# Reading a nanobody interface, swap by swap

The surface this nanobody covers is mostly β-strand, with a few loop residues alongside, and it mixes valines and glycines with polar and charged side chains. It belongs to a repeat protein of the TIGR04076 family from Alphaproteobacteria.

Target sequence: MTIPNRPPISDCEIHAVVTRSFHCANHIRVGETFVFDIEGRLLPHRSSANLCLGIVAKLQPALLLAQDRIAEGLHPISANFHTFDCFDTGIDHGGTGKVYVEMVLVDPRTGERVEPWPQSE

Starting nanobody: EVQLVESGGGLVQPGGSLTLSCAASGFSFRITSMAWYRQAPGKKRELVAFITYVDATEYMDSVKGRFTISRDNAKNSVYLQMNSLRAEDTAVYYCAASGSTNRVSSWGQGTLVTVSS

A model of the two together, with the target as the first chain:
Amino acid sequence: MTIPNRPPISDCEIHAVVTRSFHCANHIRVGETFVFDIEGRLLPHRSSANLCLGIVAKLQPALLLAQDRIAEGLHPISANFHTFDCFDTGIDHGGTGKVYVEMVLVDPRTGERVEPWPQSE
Amino acid sequence: EVQLVESGGGLVQPGGSLTLSCAASGFSFRITSMAWYRQAPGKKRELVAFITYVDATEYMDSVKGRFTISRDNAKNSVYLQMNSLRAEDTAVYYCAASGSTNRVSSWGQGTLVTVSS
């Protein structure tokens, strides 16, 4: 049996970093984070943003995608699907506010982002 | 031990330019959002520019288009490029680390910028 040649990602975190915030009713501001373990569980003690189901629920498909990508030996964060907005339509469109996030993989032991690696064919 | 050391302040004429630098140490810089604040005499300290560790930025309205925040993760440094300076930009400028809940966790000692003819 060959040992898989993958980076050890089991202790990594997925960070959704707030990149834009317009009148968010839940007072979420640029620079705040929602932090998840690699299995997609929110880690409140590692997160700096107020809990907001409107943004967290929008991240669930990306967290599911991350699980499938890990099972295939890929970097958990999709190059094409790593930015999201919250469920609210925004104040200009009849909502109450709008928040945008970008997702990255982080090794909390080193304090480094884990960048995508080349894929074997 | 967290350290934030600002430099680059000075006297400049209106319409001039100045670059502030902040060297950071003692924390995981590459996963910490950074900011520049300023405080003019008799005024409250106010956020000038903010940069996340995914390089998203935010500016106060009065400096948009004139100021640019940037970071260099290899040098653990954050910069503020200030162009088209005005008298109302005169203040002590502080480098700040913002690691949680939009609260500043650490401040530098500040660097004075004076815009005067």

Every structure and outcome here comes from computation, with no affinity measured. Each mutant is compared with the reference, meaning the best design up to that point. Swaps are always in the binder, and the residues they contact are the target's. Numbering runs sequentially along each chain rather than following an antibody scheme.

## T101H

Thr101, in the binder's CDR3 loop, only grazes target Glu32 and Ser48. If T101H is applied, predicted binding goes down, so the starting design remains the reference. The mutant cannot be placed reliably on the target. A histidine ring may be too bulky here, but there are no contacts to confirm that.

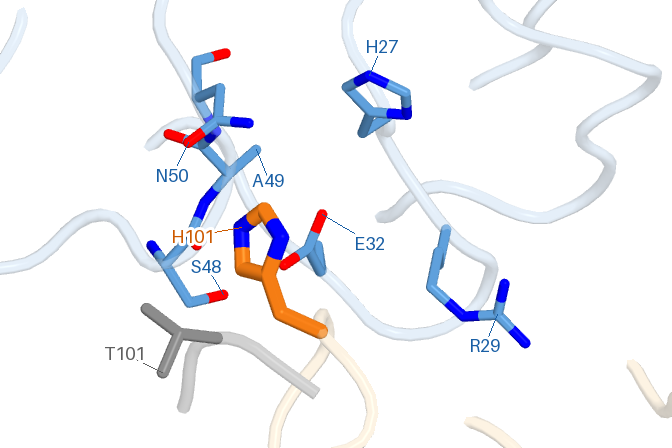
T101H overlaid on the reference pose, with the old side chain gray, the new one orange, and target residues including Glu32 and Ser48 blue. Throughout, dashed lines are the polar contacts of just the one model drawn; a bond that most other predictions lack is treated as absent in the text.

## Y53L + T101L

Tyr53 in CDR2 lies against target Val17 and Thr33, hydrogen-bonds to His15 and makes a backbone hydrogen bond to Arg113. Both it and the lightly engaged Thr101 become leucine. In this mutant, predicted recognition is far poorer, and neither swap is kept. No dependable binding geometry emerges. Leucine lacks tyrosine's ring and hydroxyl, though either swap could be responsible.

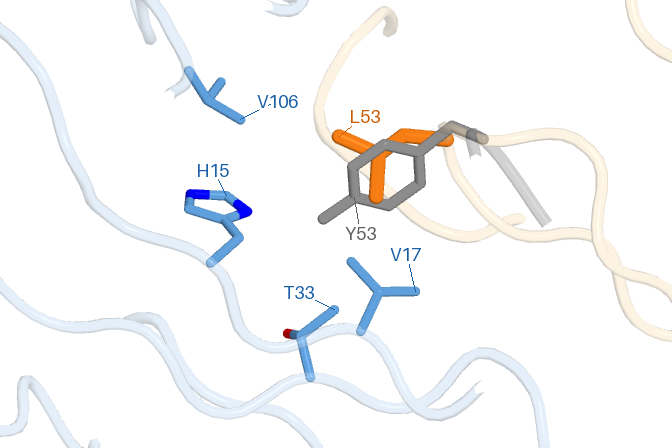
Y53L beside target His15, Val17, Thr33 and Val106.

## R30Y

Arg30 in CDR1 rests against target Glu112 and forms a salt bridge with it. With R30Y, modelled binding weakens sharply, and the reference stands. The mutant's placement is uncertain. Tyrosine cannot form the salt bridge, but the trouble could equally be fitting a rigid ring into this spot.

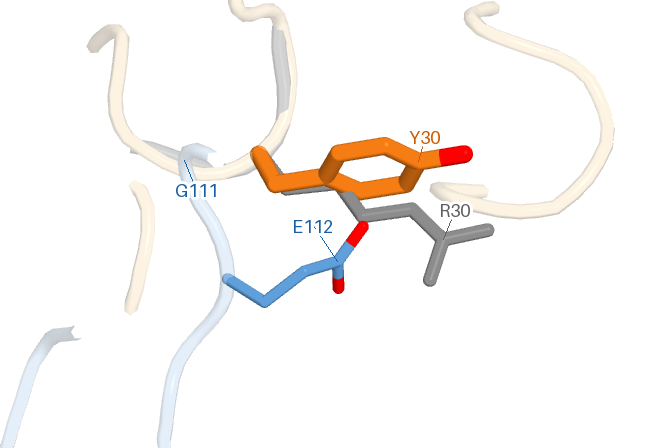
R30Y overlaid on the reference pose near target Gly111 and Glu112.

## R30G + G99I

This pair removes the Arg30 side chain that pairs with target Glu112 and enlarges CDR3's Gly99, which has no steady contact. Should both swaps be made, recognition is predicted to improve, and this mutant becomes the reference.

Gly30 only skims target residues 111 to 113, while Ile99 brushes Val30, Gly31, Glu32 and Ser48. More happens nearby: binder Ser100 meets Glu32, Thr101 forms a backbone-to-backbone hydrogen bond with Val30, and Arg103 gains a salt bridge to Glu32, although Asn102 stops resting against that glutamate. CDR3 appears to settle differently, but neither swap can be credited alone.

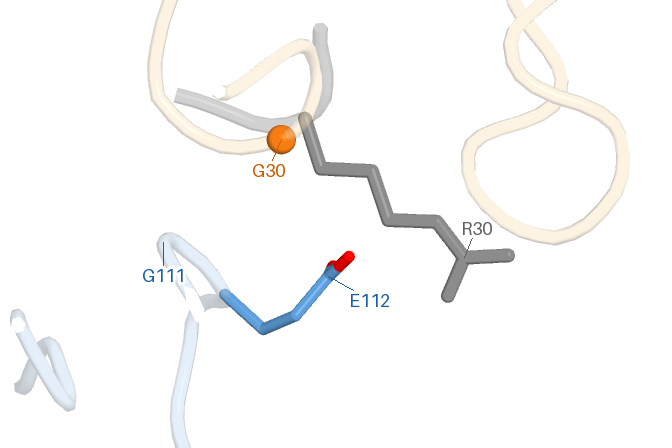
R30G beside target Gly111 and Glu112.

## F50E

Phe50 in CDR2 covers target Val30 and Gly31. Grafting F50E onto the reference greatly loosens its predicted grip, so phenylalanine stays. The mutant finds no convincing position, probably because a charged carboxylate is costly to bury against this nonpolar patch.

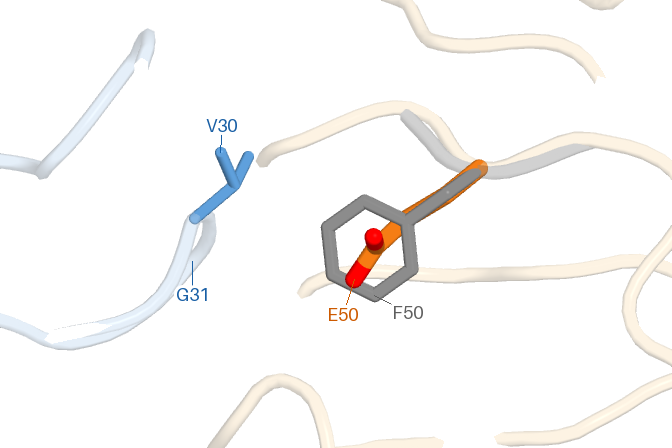
F50E overlaid on the reference pose near target Val30 and Gly31.

## I31L + I99M

Ile31 in CDR1 contacts target Val106, Gly111 and Glu112, while Ile99 lightly touches the region around Glu32 and Ser48. If these swaps are applied, predicted binding falls steeply, and both are dropped.

Leu31 keeps Val106 and Gly111 but loses Glu112, Met99 leans on Ser48, and binder Glu58 loses a contact with Val30. These modest shifts do not readily explain so large a fall. Both swaps remove β-branching, which may help shape the loops.

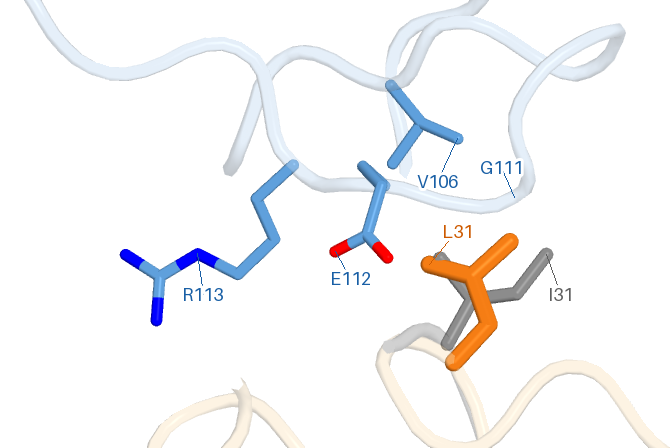
I31L among target Val106, Gly111, Glu112 and Arg113.

## S28R

Ser28 in CDR1 makes only glancing contact with target Gly111. In the S28R mutant, predicted recognition is about the same, and the swap is not carried forward. Arg28 lies against Gly111 and hydrogen-bonds to the backbone of Pro108, while binder Glu58 loses Val30. An added hydrogen bond may gain little when it means pinning down a flexible side chain.

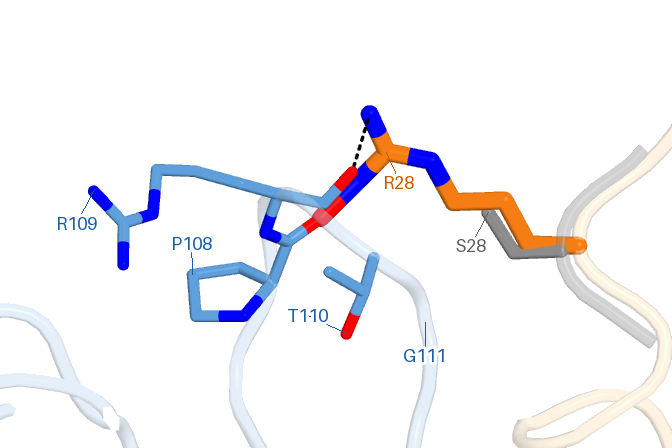
S28R beside target Pro108, Arg109, Thr110 and Gly111.

## Y53R

In the current reference, Tyr53 nestles against target Val17, Thr33 and Arg113, retaining its hydrogen bonds to His15 and Arg113. With Y53R, computed binding weakens greatly, so tyrosine is retained. The complex has no trustworthy arrangement. A flexible, charged chain is probably a poor substitute for an aromatic ring over Val17.

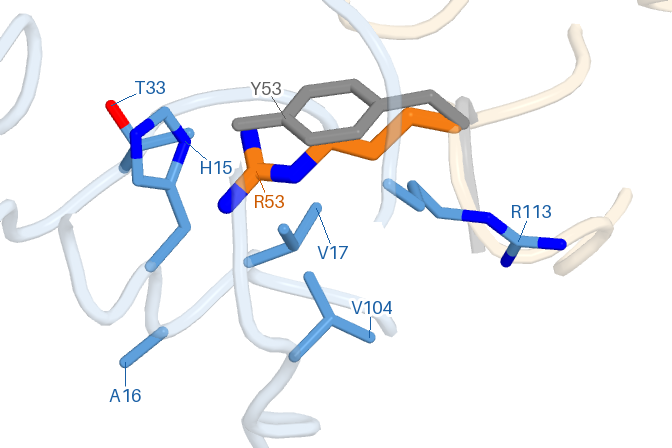
Y53R overlaid on the reference pose near target His15, Val17, Thr33 and Arg113.

## Y53F

This swap removes only the hydroxyl from Tyr53, the hydrogen-bond partner of target His15. Should Y53F be made, recognition is expected to deteriorate, and the reference is unchanged. Phe53 still touches Val17, Thr33 and Arg113, but the hydrogen bonds to His15 and Arg113 disappear, and binder Thr52 loses Val17. The hydroxyl seems to help position the loop as well as supply a bond.

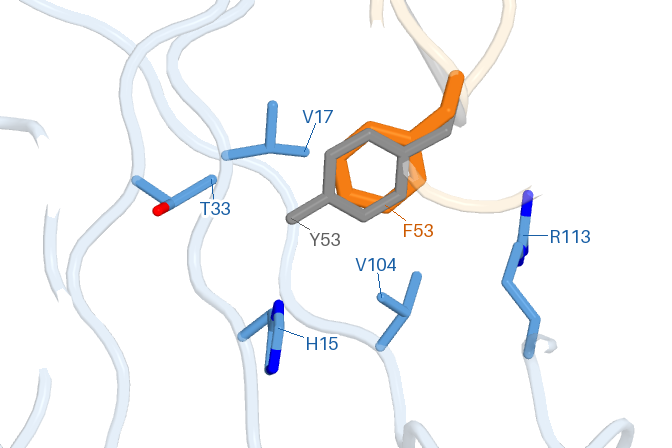
Y53F among target His15, Val17, Thr33 and Arg113.

## Y53D + S100W

Aspartate replaces the Tyr53 ring over target Val17, and tryptophan replaces Ser100, which sits against Glu32. Grafting both onto the reference severely loosens its modelled grip, and neither is adopted. No reliable picture of the contacts results. Lost aromatic packing, crowding near Glu32 or both could account for the decline.

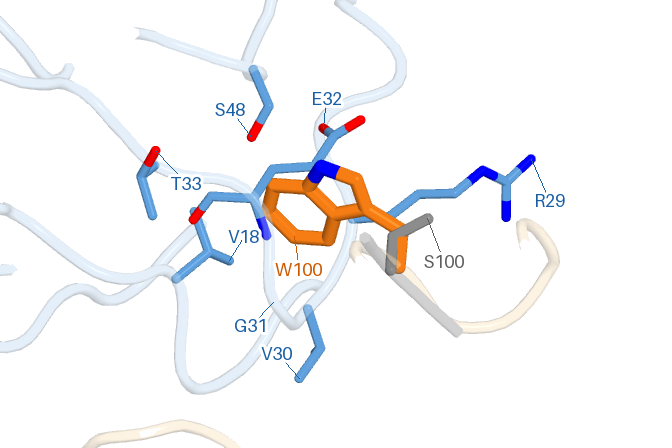
S100W overlaid on the reference pose near target Arg29, Val30, Gly31 and Glu32.

## S100T

Here Ser100, the CDR3 neighbour of target Glu32, gains just a methyl group. If S100T is applied, predicted binding goes down, so serine stays. Thr100 keeps Glu32 and also reaches Arg29, so the contacts do not explain the loss. A branched side chain may suit this loop's shape less well.

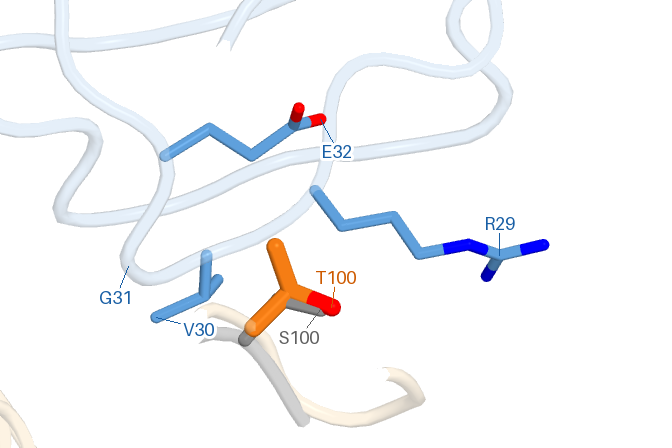
S100T beside target Arg29, Val30, Gly31 and Glu32.

## S33N

Ser33 in CDR1 scarcely reaches target Gly31. With S33N, predicted binding improves, and the mutant becomes the reference. Asn33 rests against Gly31 and hydrogen-bonds to its backbone, while binder Asn102 gains a hydrogen bond to Arg29. Glycine leaves its backbone accessible, and the longer asparagine probably spans a gap that serine cannot.

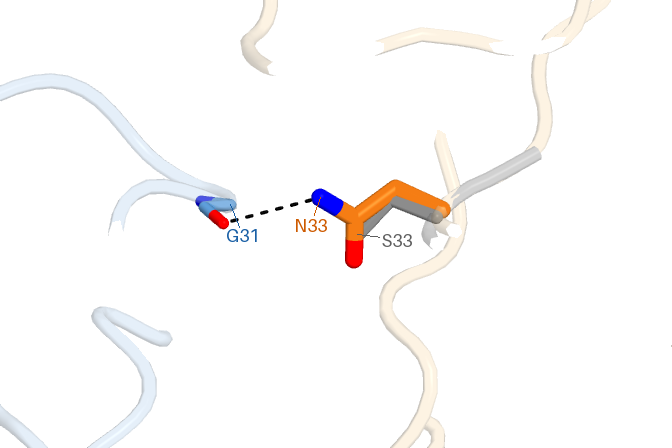
S33N next to target Gly31.

## S98A

Ser98 in CDR3 has no lasting contact with the target. In the S98A mutant, predicted recognition is better, and the swap joins the reference. Ala98 has no steady partner either, so the contacts offer no explanation. An indirect effect on loop conformation is possible.

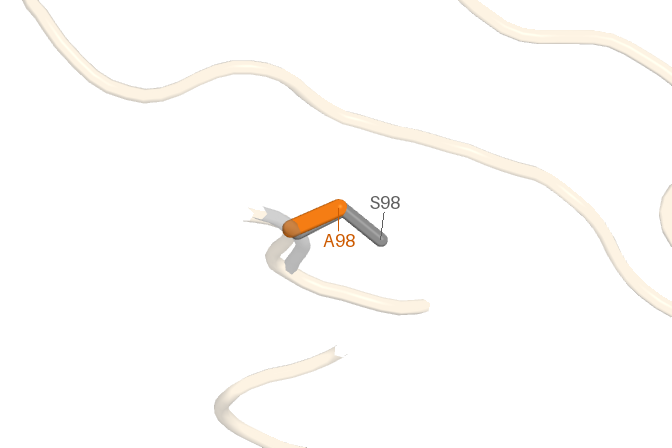
S98A, with no target residue close enough to be drawn.

## Y53R + A56V

Both swaps fall in CDR2, where Tyr53 engages target His15, Val17, Thr33 and Arg113, and Ala56 touches Thr19. With this pair, modelled binding weakens greatly, and both are discarded.

Arg53 hydrogen-bonds to His15 and Thr33 and lies along His15 and Val17, but the bond to Arg113 is gone, and binder Thr52 loses Val17. Val56 still touches Thr19. Arginine is the likelier cause, since it fares badly alone in an earlier reference.

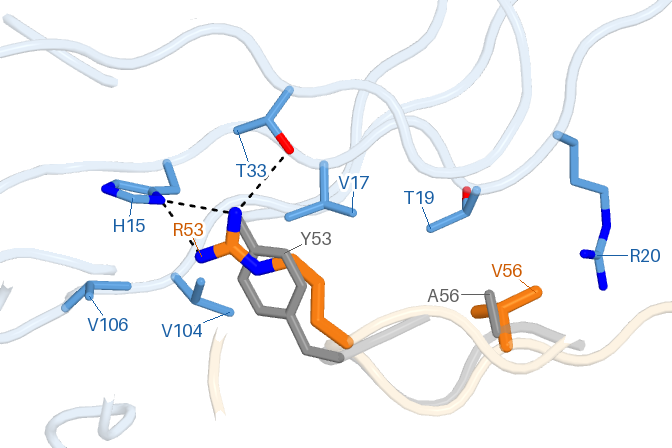
Y53R + A56V near target His15, Val17, Thr19 and Thr33.

## I99Y + S100F

Aromatic rings replace Ile99, which skirts target residues 30 to 32 and Ser48, and Ser100, which contacts Glu32. Should these swaps be made, predicted recognition deteriorates sharply, and the reference holds. Tyr99 merely grazes Gly31, while Phe100 spreads over Arg29, Gly31 and Glu32. Binder Arg103 loses its salt bridge to Glu32, suggesting that the added bulk disturbs CDR3's polar contacts.

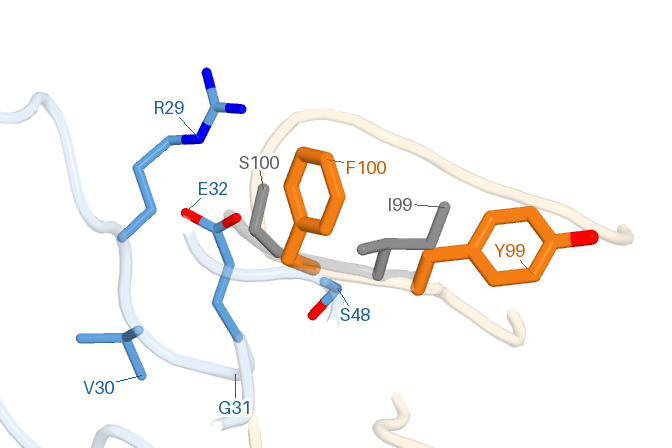
I99Y + S100F near target Arg29, Gly31, Glu32 and Ser48.

## N33G + Y53N

Asn33 bonds to the backbone of target Gly31, and Tyr53 occupies the site around His15 and Val17. Grafting N33G + Y53N onto the reference leaves its predicted grip far looser, so neither is kept. Gly33 has no steady contact, Asn53 retains only the backbone hydrogen bond to Arg113, and binder Ile31 loses Glu112. Both shortened residues plausibly contribute.

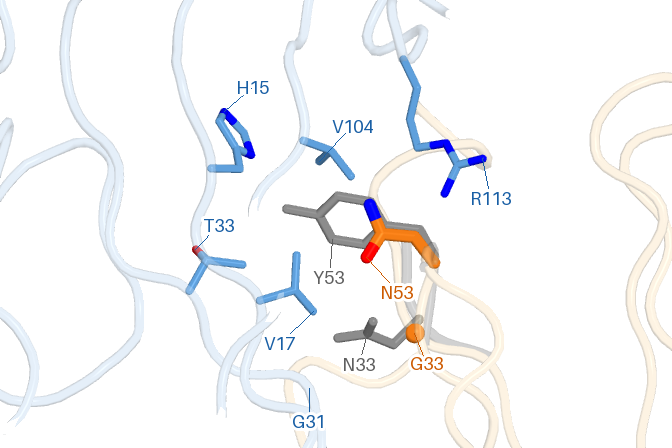
N33G + Y53N near target His15, Val17, Gly31 and Arg113.

## What this target wants

The best design carries R30G + S33N + S98A + G99I. It is predicted to bind far better than the start, and its interface is modelled with confidence.

Final nanobody: EVQLVESGGGLVQPGGSLTLSCAASGFSFGITNMAWYRQAPGKKRELVAFITYVDATEYMDSVKGRFTISRDNAKNSVYLQMNSLRAEDTAVYYCAAAISTNRVSSWGQGTLVTVSS

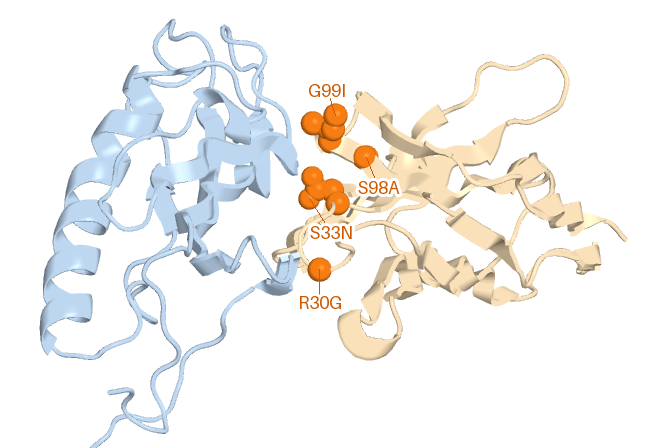
The final complex, with the target pale blue, the binder pale orange and the side chains that differ from the start as orange spheres.

In CDR2, the predictions favor aromatic rings on nonpolar patches: Phe50 over target Val30 and Gly31, and Tyr53 over Val17 with its hydroxyl available to His15. Every mutant lacking Tyr53 fares worse, even with phenylalanine in its place. Binder Thr52, Val54 and Ala56 extend this contact across the strands, though none is tested alone.

In CDR1, they favor Asn33 reaching the backbone of target Gly31, with Ile31 retained against Val106. The salt bridge from binder Arg30 is dispensable, at least when Gly30 arrives together with Ile99.

In CDR3, they favor small residues at 98 and 100, namely alanine and serine. In that setting, binder Thr101 bonds to the backbone of Val30, Asn102 to Arg29, and Arg103 pairs with Glu32.

The predictions argue against glutamate at binder position 50, charge at 53, and rings at 30 or 101. Rings at 99 and 100 also look unfavorable, though they appear only in paired swaps. Extra contacts alone do not ensure better predicted binding, so each swap is best judged by what happens across the whole interface.